Designing a Helical Minibinder Against a Peroxiredoxin

An asparagine stood out at the binding site of the target, a peroxiredoxin from Pseudomonadota: a small polar side chain on a strand, with leucine, phenylalanine and methionine for neighbours. Helices and loops completed the surface offered to a 71-residue minibinder.

Target sequence: MSTEKYLVNCLEGANNVERATISFILATTASKTCETAIFLMADASRLCTKGGADGLVHEGYEPISDLIKQFAANGGKIWLCPICAKSKGIIEEDLLENAEIAGAPKTMAFLASGAKLLA

Starting binder sequence: SLSPEELQELYDDLIPMLKEMIEFARDEHGPGTPVTQQAIRMIRLNHRGFTREHGMPDYNPELERELRAVQ

Backbone model:
Amino acid sequence: MSTEKYLVNCLEGANNVERATISFILATTASKTCETAIFLMADASRLCTKGGADGLVHEGYEPISDLIKQFAANGGKIWLCPICAKSKGIIEEDLLENAEIAGAPKTMAFLASGAKLLA
Amino acid sequence: SLSPEELQELYDDLIPMLKEMIEFARDEHGPGTPVTQQAIRMIRLNHRGFTREHGMPDYNPELERELRAVQ
Repeated sequence: MSTEKYLVNCLEGANNVERATISFILATTASKTCETAIFLMADASRLCTKGGADGLVHEGYEPISDLIKQFAANGGKIWLCPICAKSKGIIEEDLLENAEIAGAPKTMAFLASGAKLLA
Repeated sequence: SLSPEELQELYDDLIPMLKEMIEFARDEHGPGTPVTQQAIRMIRLNHRGFTREHGMPDYNPELERELRAVQ
């Protein structure tokens, strides 16, 4: 396992499947060898819910749901913005197993530990 | 869909969270450091993500003053 750590910040979901897919490609790729987390906000919020990425596939790319499964298998962590969770009615019971509602304390501690932000 | 009042309440909850992000980085690493610069970049992206999603103005003068103070 590499000593590098990466934090991906993903803001797109069904509104822009290509950009959302690229975010998960980056996160999944980094998670193969590095401790990696992805922070979901805004339109990305539902991607970490059970079934929330279903059917989201941009032509020529892997489905987002497949990338999420790979990310989880690599030990990747998904952190969902608490404000966005509140606004969309998303609760912990809705989330995938490697996802949690988590804000500034978690993300800032990760950056402070040396993680690099992949925006 | 959120009423204007509900949206404003969520926005008012968002701002302290963004400020907490910078305060955490600043207090542990200080202004101008790489960690603080990454936090600033993340805060700007997250604020814009919220405002674009909800059609709100992207400019917040108090937030900008706080960010500039630690750049």

All structures and outcomes here were computed, and none was measured in a laboratory.

On the binder's first helix, Leu14 rested against target Ile83, Met21 and Phe24 met target Met108, and Asp13 formed a salt bridge with target Lys86. On its second helix, Met42 lay against the target's strands, Asn46 hydrogen-bonded to the asparagine, target Asn9, and Glu53 paired with target Lys88. Each round applied one or two swaps to the baseline, the best design up to that point.

Round 1. Tyrosine went in place of Glu20, which had touched target Ala104, and phenylalanine in place of Gln38, which had hydrogen-bonded to the backbone of target Ala115 and Leu117. Computationally, this binder bound far less favorably than the baseline. It could not be placed reliably on the target, so its contacts were unknown. Losing the backbone bonds may have hurt, but the swaps' effects could not be separated.

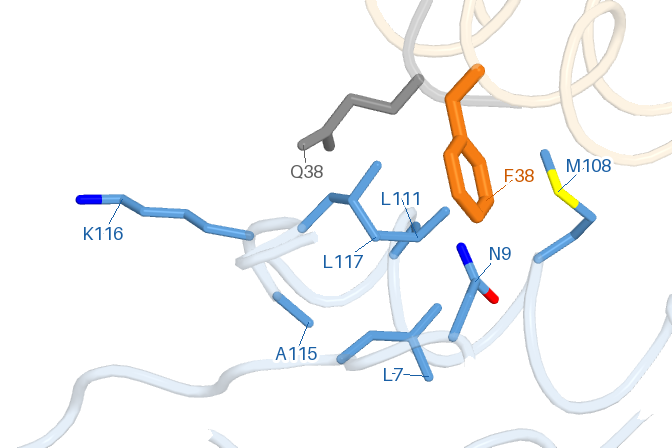
Phenylalanine in place of Gln38 near target Ala115, Lys116 and Leu117, with the old side chain gray, the new one orange and target residues blue. In every panel, a dashed line is a polar contact in that particular model; only those that persist from model to model count as bonds in the text.

Round 2. Tryptophan went in place of Met42 and methionine in place of Asn46. Met42 had nestled against target Leu7, Phe39 and Thr107, while Asn46 had bonded to target Asn9 and touched target Met41. The variant was predicted to underperform the baseline. Trp42 reached more of the target and hydrogen-bonded to its Asn9, whereas Met46 lay against target Phe39 and Met41 without the old bond. Either the ring's bulk or the lost amide could have outweighed the broader contact.

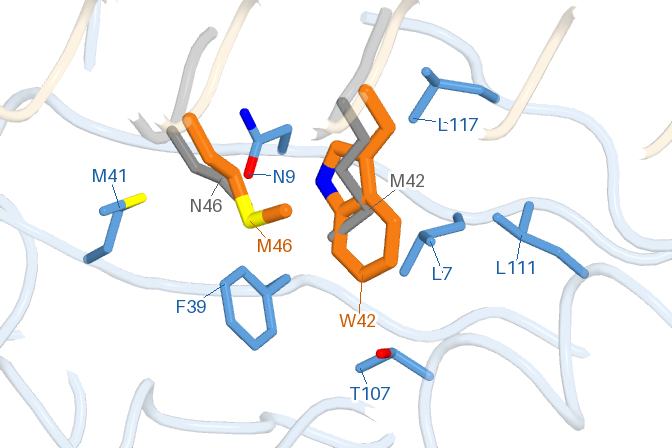
Tryptophan in place of Met42 and methionine in place of Asn46, with target Leu7, Asn9, Phe39 and Met41.

Round 3. Isoleucine was tried in place of Arg41, which had leaned on target Leu117 and hydrogen-bonded to its backbone. The computed result was essentially unaltered binding, and arginine stayed. Ile41 kept the nonpolar contact without the bond, suggesting that this bond added little or that isoleucine's packing compensated.

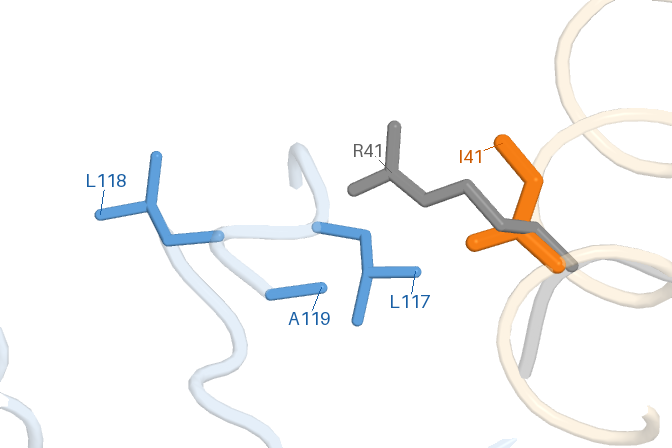
Isoleucine in place of Arg41, beside target Leu117, Leu118 and Ala119.

Round 4. Glutamine went in place of Leu45, which had only grazed target Asn9, Leu11 and Ala119. Predicted binding after the swap was much stronger, and this design became the baseline. Gln45 hydrogen-bonded to target Asn9, and binder Gln38 settled against target Leu117. An amide can both donate and accept hydrogen bonds, so it probably suited the asparagine better than a loosely fitted hydrocarbon had.

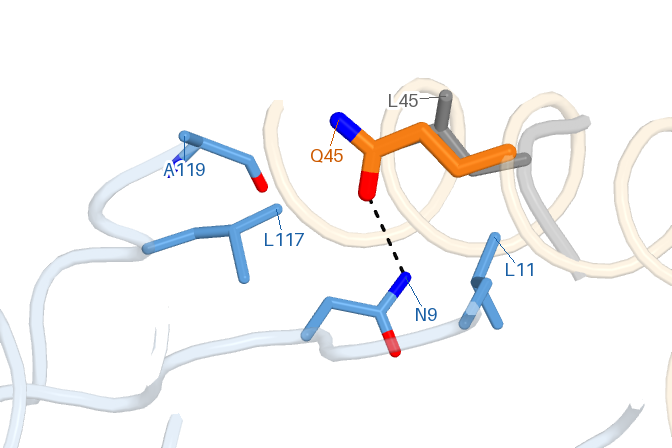
Glutamine in place of Leu45, with target Asn9, Leu11, Leu117 and Ala119.

Round 5. Tyrosine went in place of Glu53, which had touched target Ala42 and Asp43 and formed the salt bridge with target Lys88. In the computation, this binder compared very unfavorably with the baseline. Tyr53 kept those neighbours and hydrogen-bonded to the lysine, while binder Glu20 lost a contact with target Pro105. The charge pair was apparently worth more than any relief from repulsion by target Asp43.

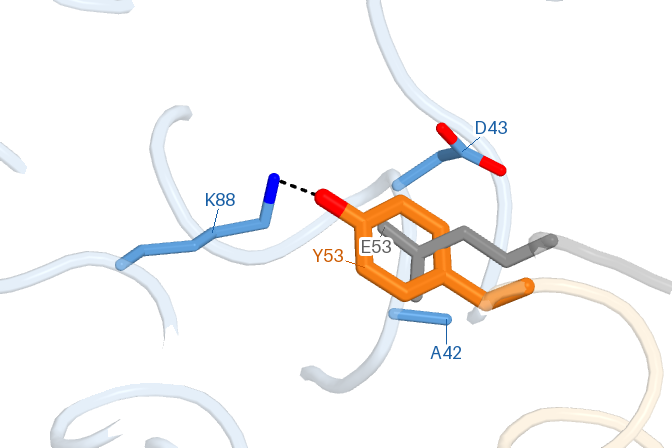
Tyrosine in place of Glu53, among target Ala42, Asp43 and Lys88.

Round 6. Leucine was tried in place of Phe50, which had lightly brushed target Met41 and Ala42. The variant was predicted to fall far short of the baseline. Yet Leu50 sat more firmly against both residues, and binder Asp13 and Met17 gained contact with target Ile83. The contacts did not explain the loss.

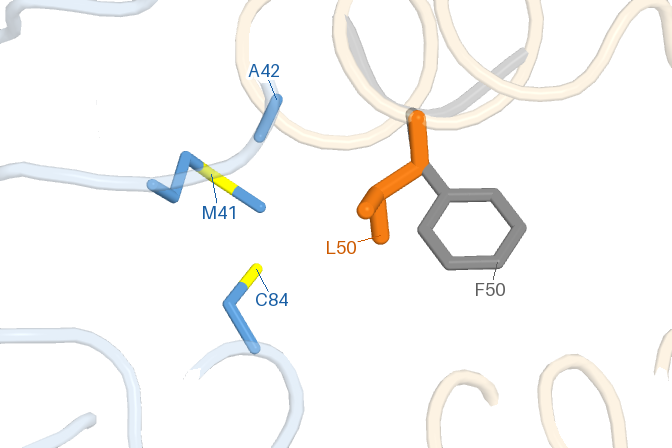
Leucine in place of Phe50, near target Met41, Ala42 and Cys84.

Round 7. Glutamate went in place of Asp13 and aspartate in place of Glu53, altering the partners of target Lys86 and Lys88, respectively. The computation gave much weaker binding. Both salt bridges survived, but Asp53 no longer rested against target Asp43 while remaining near its negative charge. Binder Leu2 and Leu10 gained contacts with target Ser87 and Lys86, respectively. The shorter acid may have balanced attraction and repulsion poorly, although neither swap was tested alone.

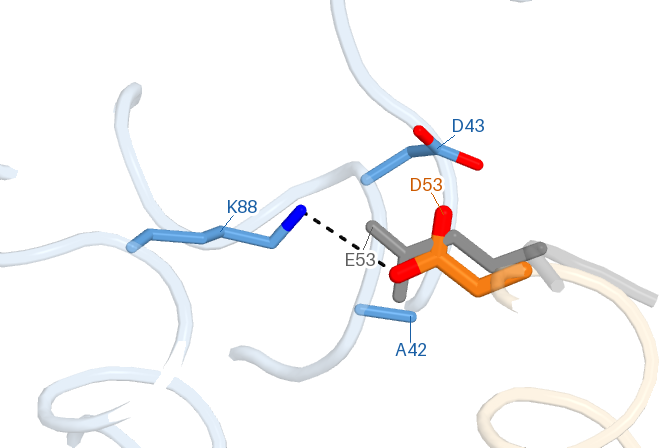
Aspartate in place of Glu53, with target Ala42, Asp43 and Lys88.

Round 8. Isoleucine went in place of Glu20, then touching target Ala104 and Pro105, and tyrosine in place of Glu53, the partner of target Lys88. Modelled binding after these swaps was much weaker. Ile20 retained only the alanine contact, and Tyr53 lay against the lysine with neither salt bridge nor hydrogen bond. Given round 5, the tyrosine could have accounted for the loss, leaving isoleucine's effect uncertain.

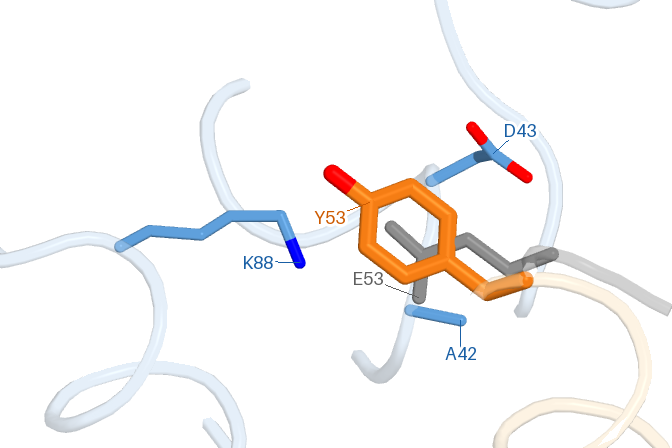
Tyrosine in place of Glu53, beside target Ala42, Asp43 and Lys88.

Round 9. Leucine went in place of Met42, which in this baseline met target Leu7, Asn9, Phe39 and Thr107. Computationally, the variant bound less favorably than the baseline. Leu42 touched only target Asn9 and Leu117, though binder Leu14 gained contact with target Ile83. The shorter, branched side chain seemed unable to reach where flexible methionine had.

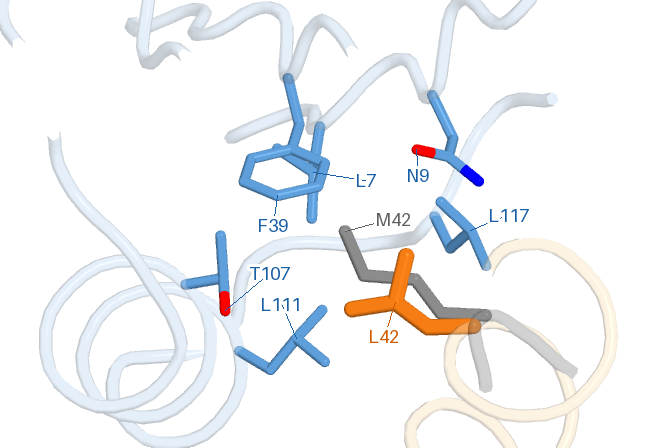
Leucine in place of Met42, with target Leu7, Asn9, Phe39, Thr107 and Leu117.

Round 10. Glutamate went in place of Met42, which had occupied the patch around target Leu7 and Phe39, and histidine in place of Glu53, which had paired with target Lys88. This binder was predicted to underperform the baseline by a wide margin. No dependable bound arrangement emerged. Burying a charge among nonpolar groups and removing a salt bridge were both plausible causes.

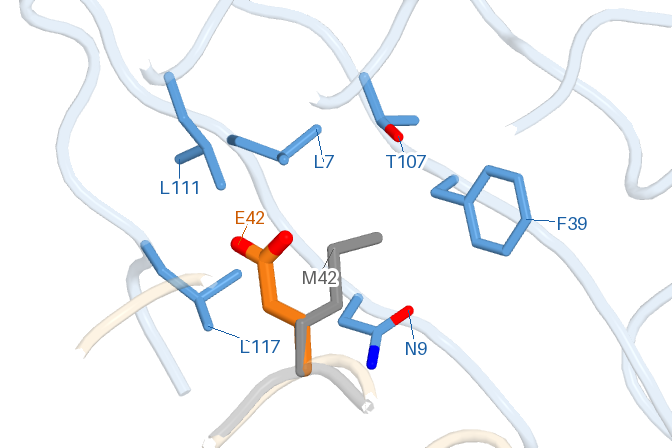
Glutamate in place of Met42, laid onto the earlier design's pose near target Leu7, Phe39 and Thr107.

Round 11. Glutamate went in place of Asp13, the partner of target Lys86, and leucine in place of His29, which had rested on target Ala112. The computed result was tighter binding, and both swaps joined Gln45 in the baseline. Each new residue kept its predecessor's contact. Elsewhere, binder Leu14 and Met17 engaged target Ile83, Met17 left target Cys81, and binder Glu20 left target Ala104 and Pro105. Leucine may have suited the alanine's methyl group better, but neither swap could be credited alone. The presence of Glu13 here did make Asp53 the likelier liability in round 7.

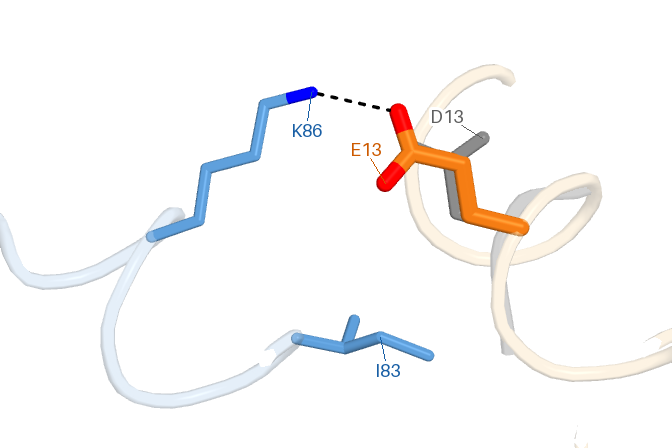
Glutamate in place of Asp13, near target Ile83 and Lys86.

Round 12. Aspartate was tried in place of Asn46, which had bonded to target Asn9 and touched target Met41. Predicted binding afterward was about the same, and the baseline stood. Asp46 preserved both contacts, probably because it has nearly asparagine's shape and can still accept a hydrogen bond.

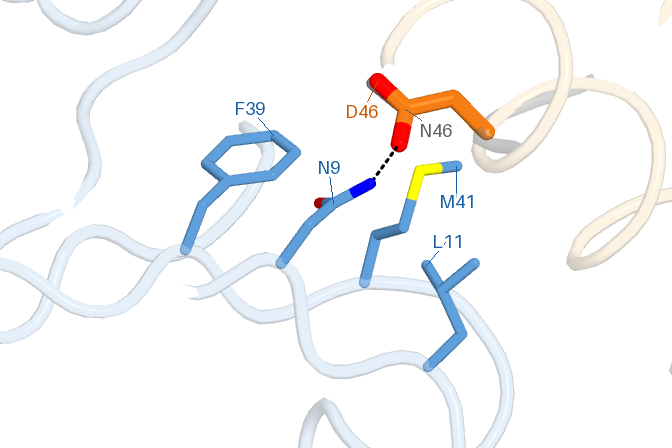
Aspartate in place of Asn46, with target Asn9, Leu11, Phe39 and Met41.

Round 13. Tryptophan went in place of Phe50, which had skimmed target Met41 and Ala42, and lysine in place of Arg52, which had no lasting target contact. Computationally, this binder bound comparably to the baseline, and neither swap was kept. Trp50 leaned on target Met41 and Lys52 formed a salt bridge with target Glu12, while binder Leu14 lost touch with target Ile83. The changes may have cancelled, or each may have mattered little.

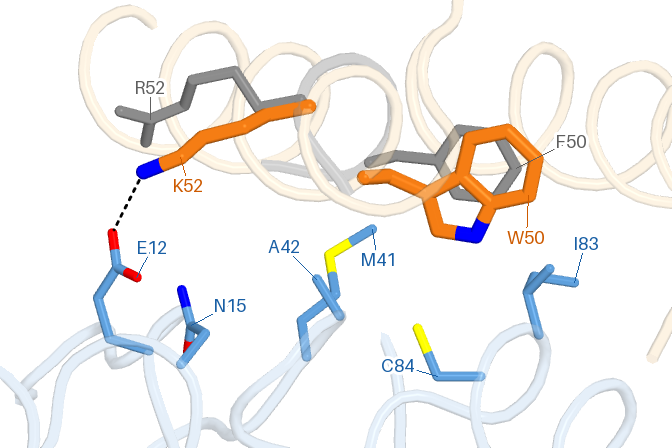
Tryptophan in place of Phe50 and lysine in place of Arg52, with target Glu12, Met41 and Ala42.

Round 14. Serine went in place of Thr33, a loop residue without persistent contact with the target. The variant was predicted to roughly match the baseline, and threonine stayed. Ser33 found no partner either, so the missing methyl group presumably had little bearing on the interface.

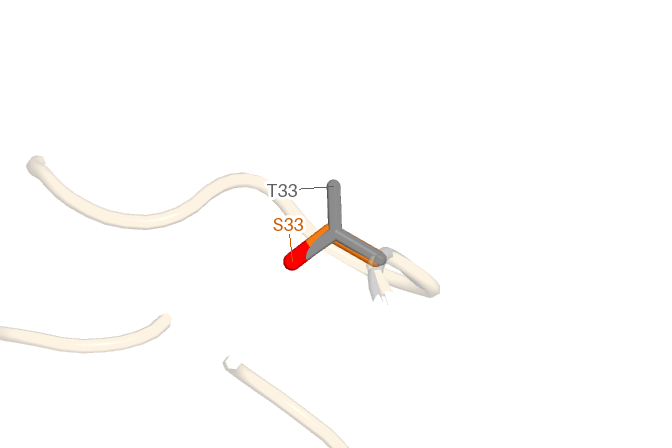
Serine in place of Thr33, with no target residue close enough to be drawn.

Round 15. Arginine went in place of Leu29, which had lain against target Ala112. The computation gave weaker binding. Arg29 hydrogen-bonded to that alanine's backbone, binder Met17 shifted from target Ile83 back to Cys81, and binder Glu20 regained target Ala104 and Pro105. This partial reversal of round 11 suggested that leucine helped both through nonpolar contact and through the seating of the first helix.

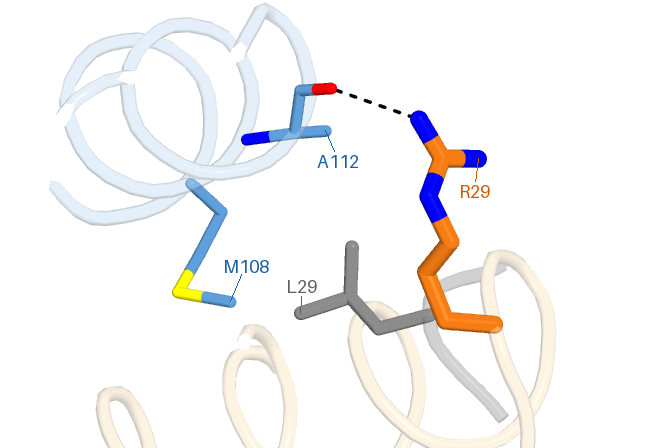
Arginine in place of Leu29, near target Met108 and Ala112.

Round 16. Phenylalanine was tried alone in place of Gln38, which by then rested on target Leu117 and hydrogen-bonded to its backbone. Modelled binding after the swap was weaker. Phe38 spread across target Leu111, Lys116 and Leu117, but the added contact apparently did not repay the lost bond.

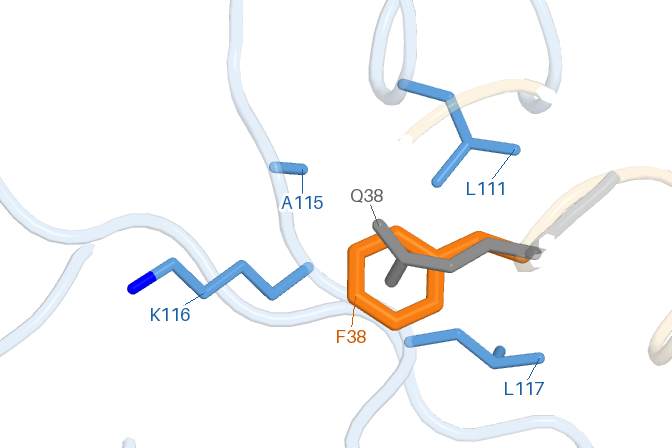
Phenylalanine in place of Gln38, with target Leu111, Ala115, Lys116 and Leu117.

Round 17. Serine in place of Thr33, which had no regular target partner, was combined with aspartate in place of Asn46, which had engaged target Asn9 and Met41. Computationally, the variant bound much like the baseline, which was retained. Ser33 remained unengaged and Asp46 kept both contacts, consistent with their behavior as single swaps.

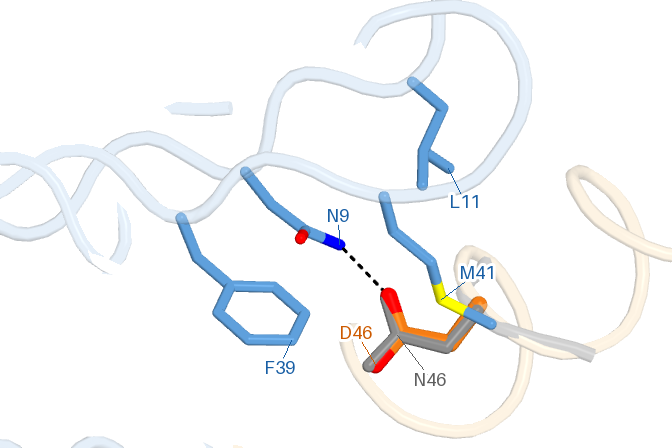
Aspartate in place of Asn46, beside target Asn9 and Met41.

Round 18. Methionine went in place of Gln38, whose amide had bonded to the backbone of target Leu117. This binder was predicted to underperform the baseline. Met38 touched target Lys116 and Leu117 but made no hydrogen bond. Since a flexible side chain near glutamine's size lost ground as phenylalanine had, the missing amide was a likelier cause than bulk.

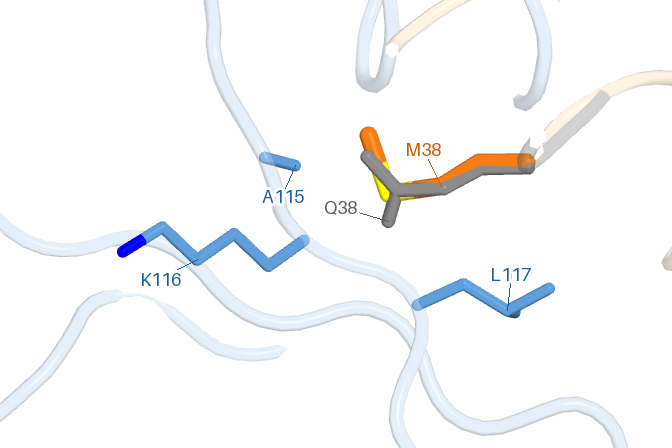
Methionine in place of Gln38, near target Ala115, Lys116 and Leu117.

The best design overall came from round 11, with glutamate in place of Asp13, leucine in place of His29 and glutamine in place of Leu45. It was predicted to bind far better than the starting binder, and its interface was modelled with confidence.

Final binder sequence: SLSPEELQELYDELIPMLKEMIEFARDELGPGTPVTQQAIRMIRQNHRGFTREHGMPDYNPELERELRAVQ

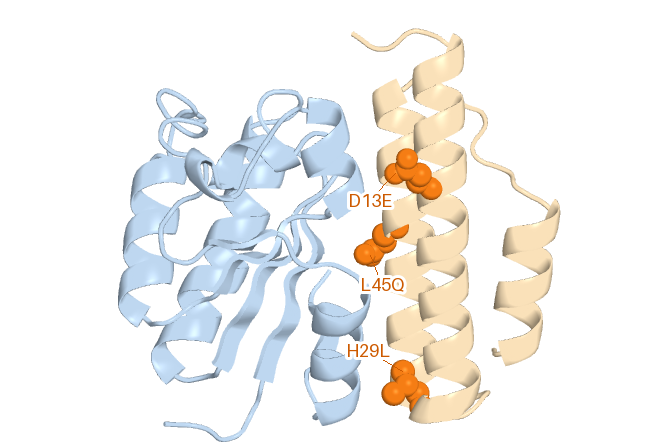
The whole final complex, with the target pale blue, the binder pale orange and the side chains that differ from the start as orange spheres.

Along the target's strands, the predictions favored well-placed polar groups on the binder's second helix: glutamine at 45 and asparagine or aspartate at 46 for target Asn9, and glutamine at 38 for the backbone of target Leu117. Binder position 42 did best with flexible methionine against target Leu7, Phe39 and Thr107, while 41 accepted arginine or isoleucine. On the first helix, they favored leucine at 29 against target Ala112. Binder Leu10, Leu14 and Met17 covered target Ile83, and binder Met21 and Phe24 covered target Met108, though none of these was varied. Acids faced the target's lysines, with glutamate preferred at 53 for Lys88 and either acid at 13 reaching Lys86.

The predictions argued against nonpolar side chains at binder position 38, leucine at 42, 45 or 50, arginine at 29, and tyrosine or probably aspartate at 53. Wider contact alone was a poor guide: they favored side chains whose reach and polarity matched the particular patch of target they faced.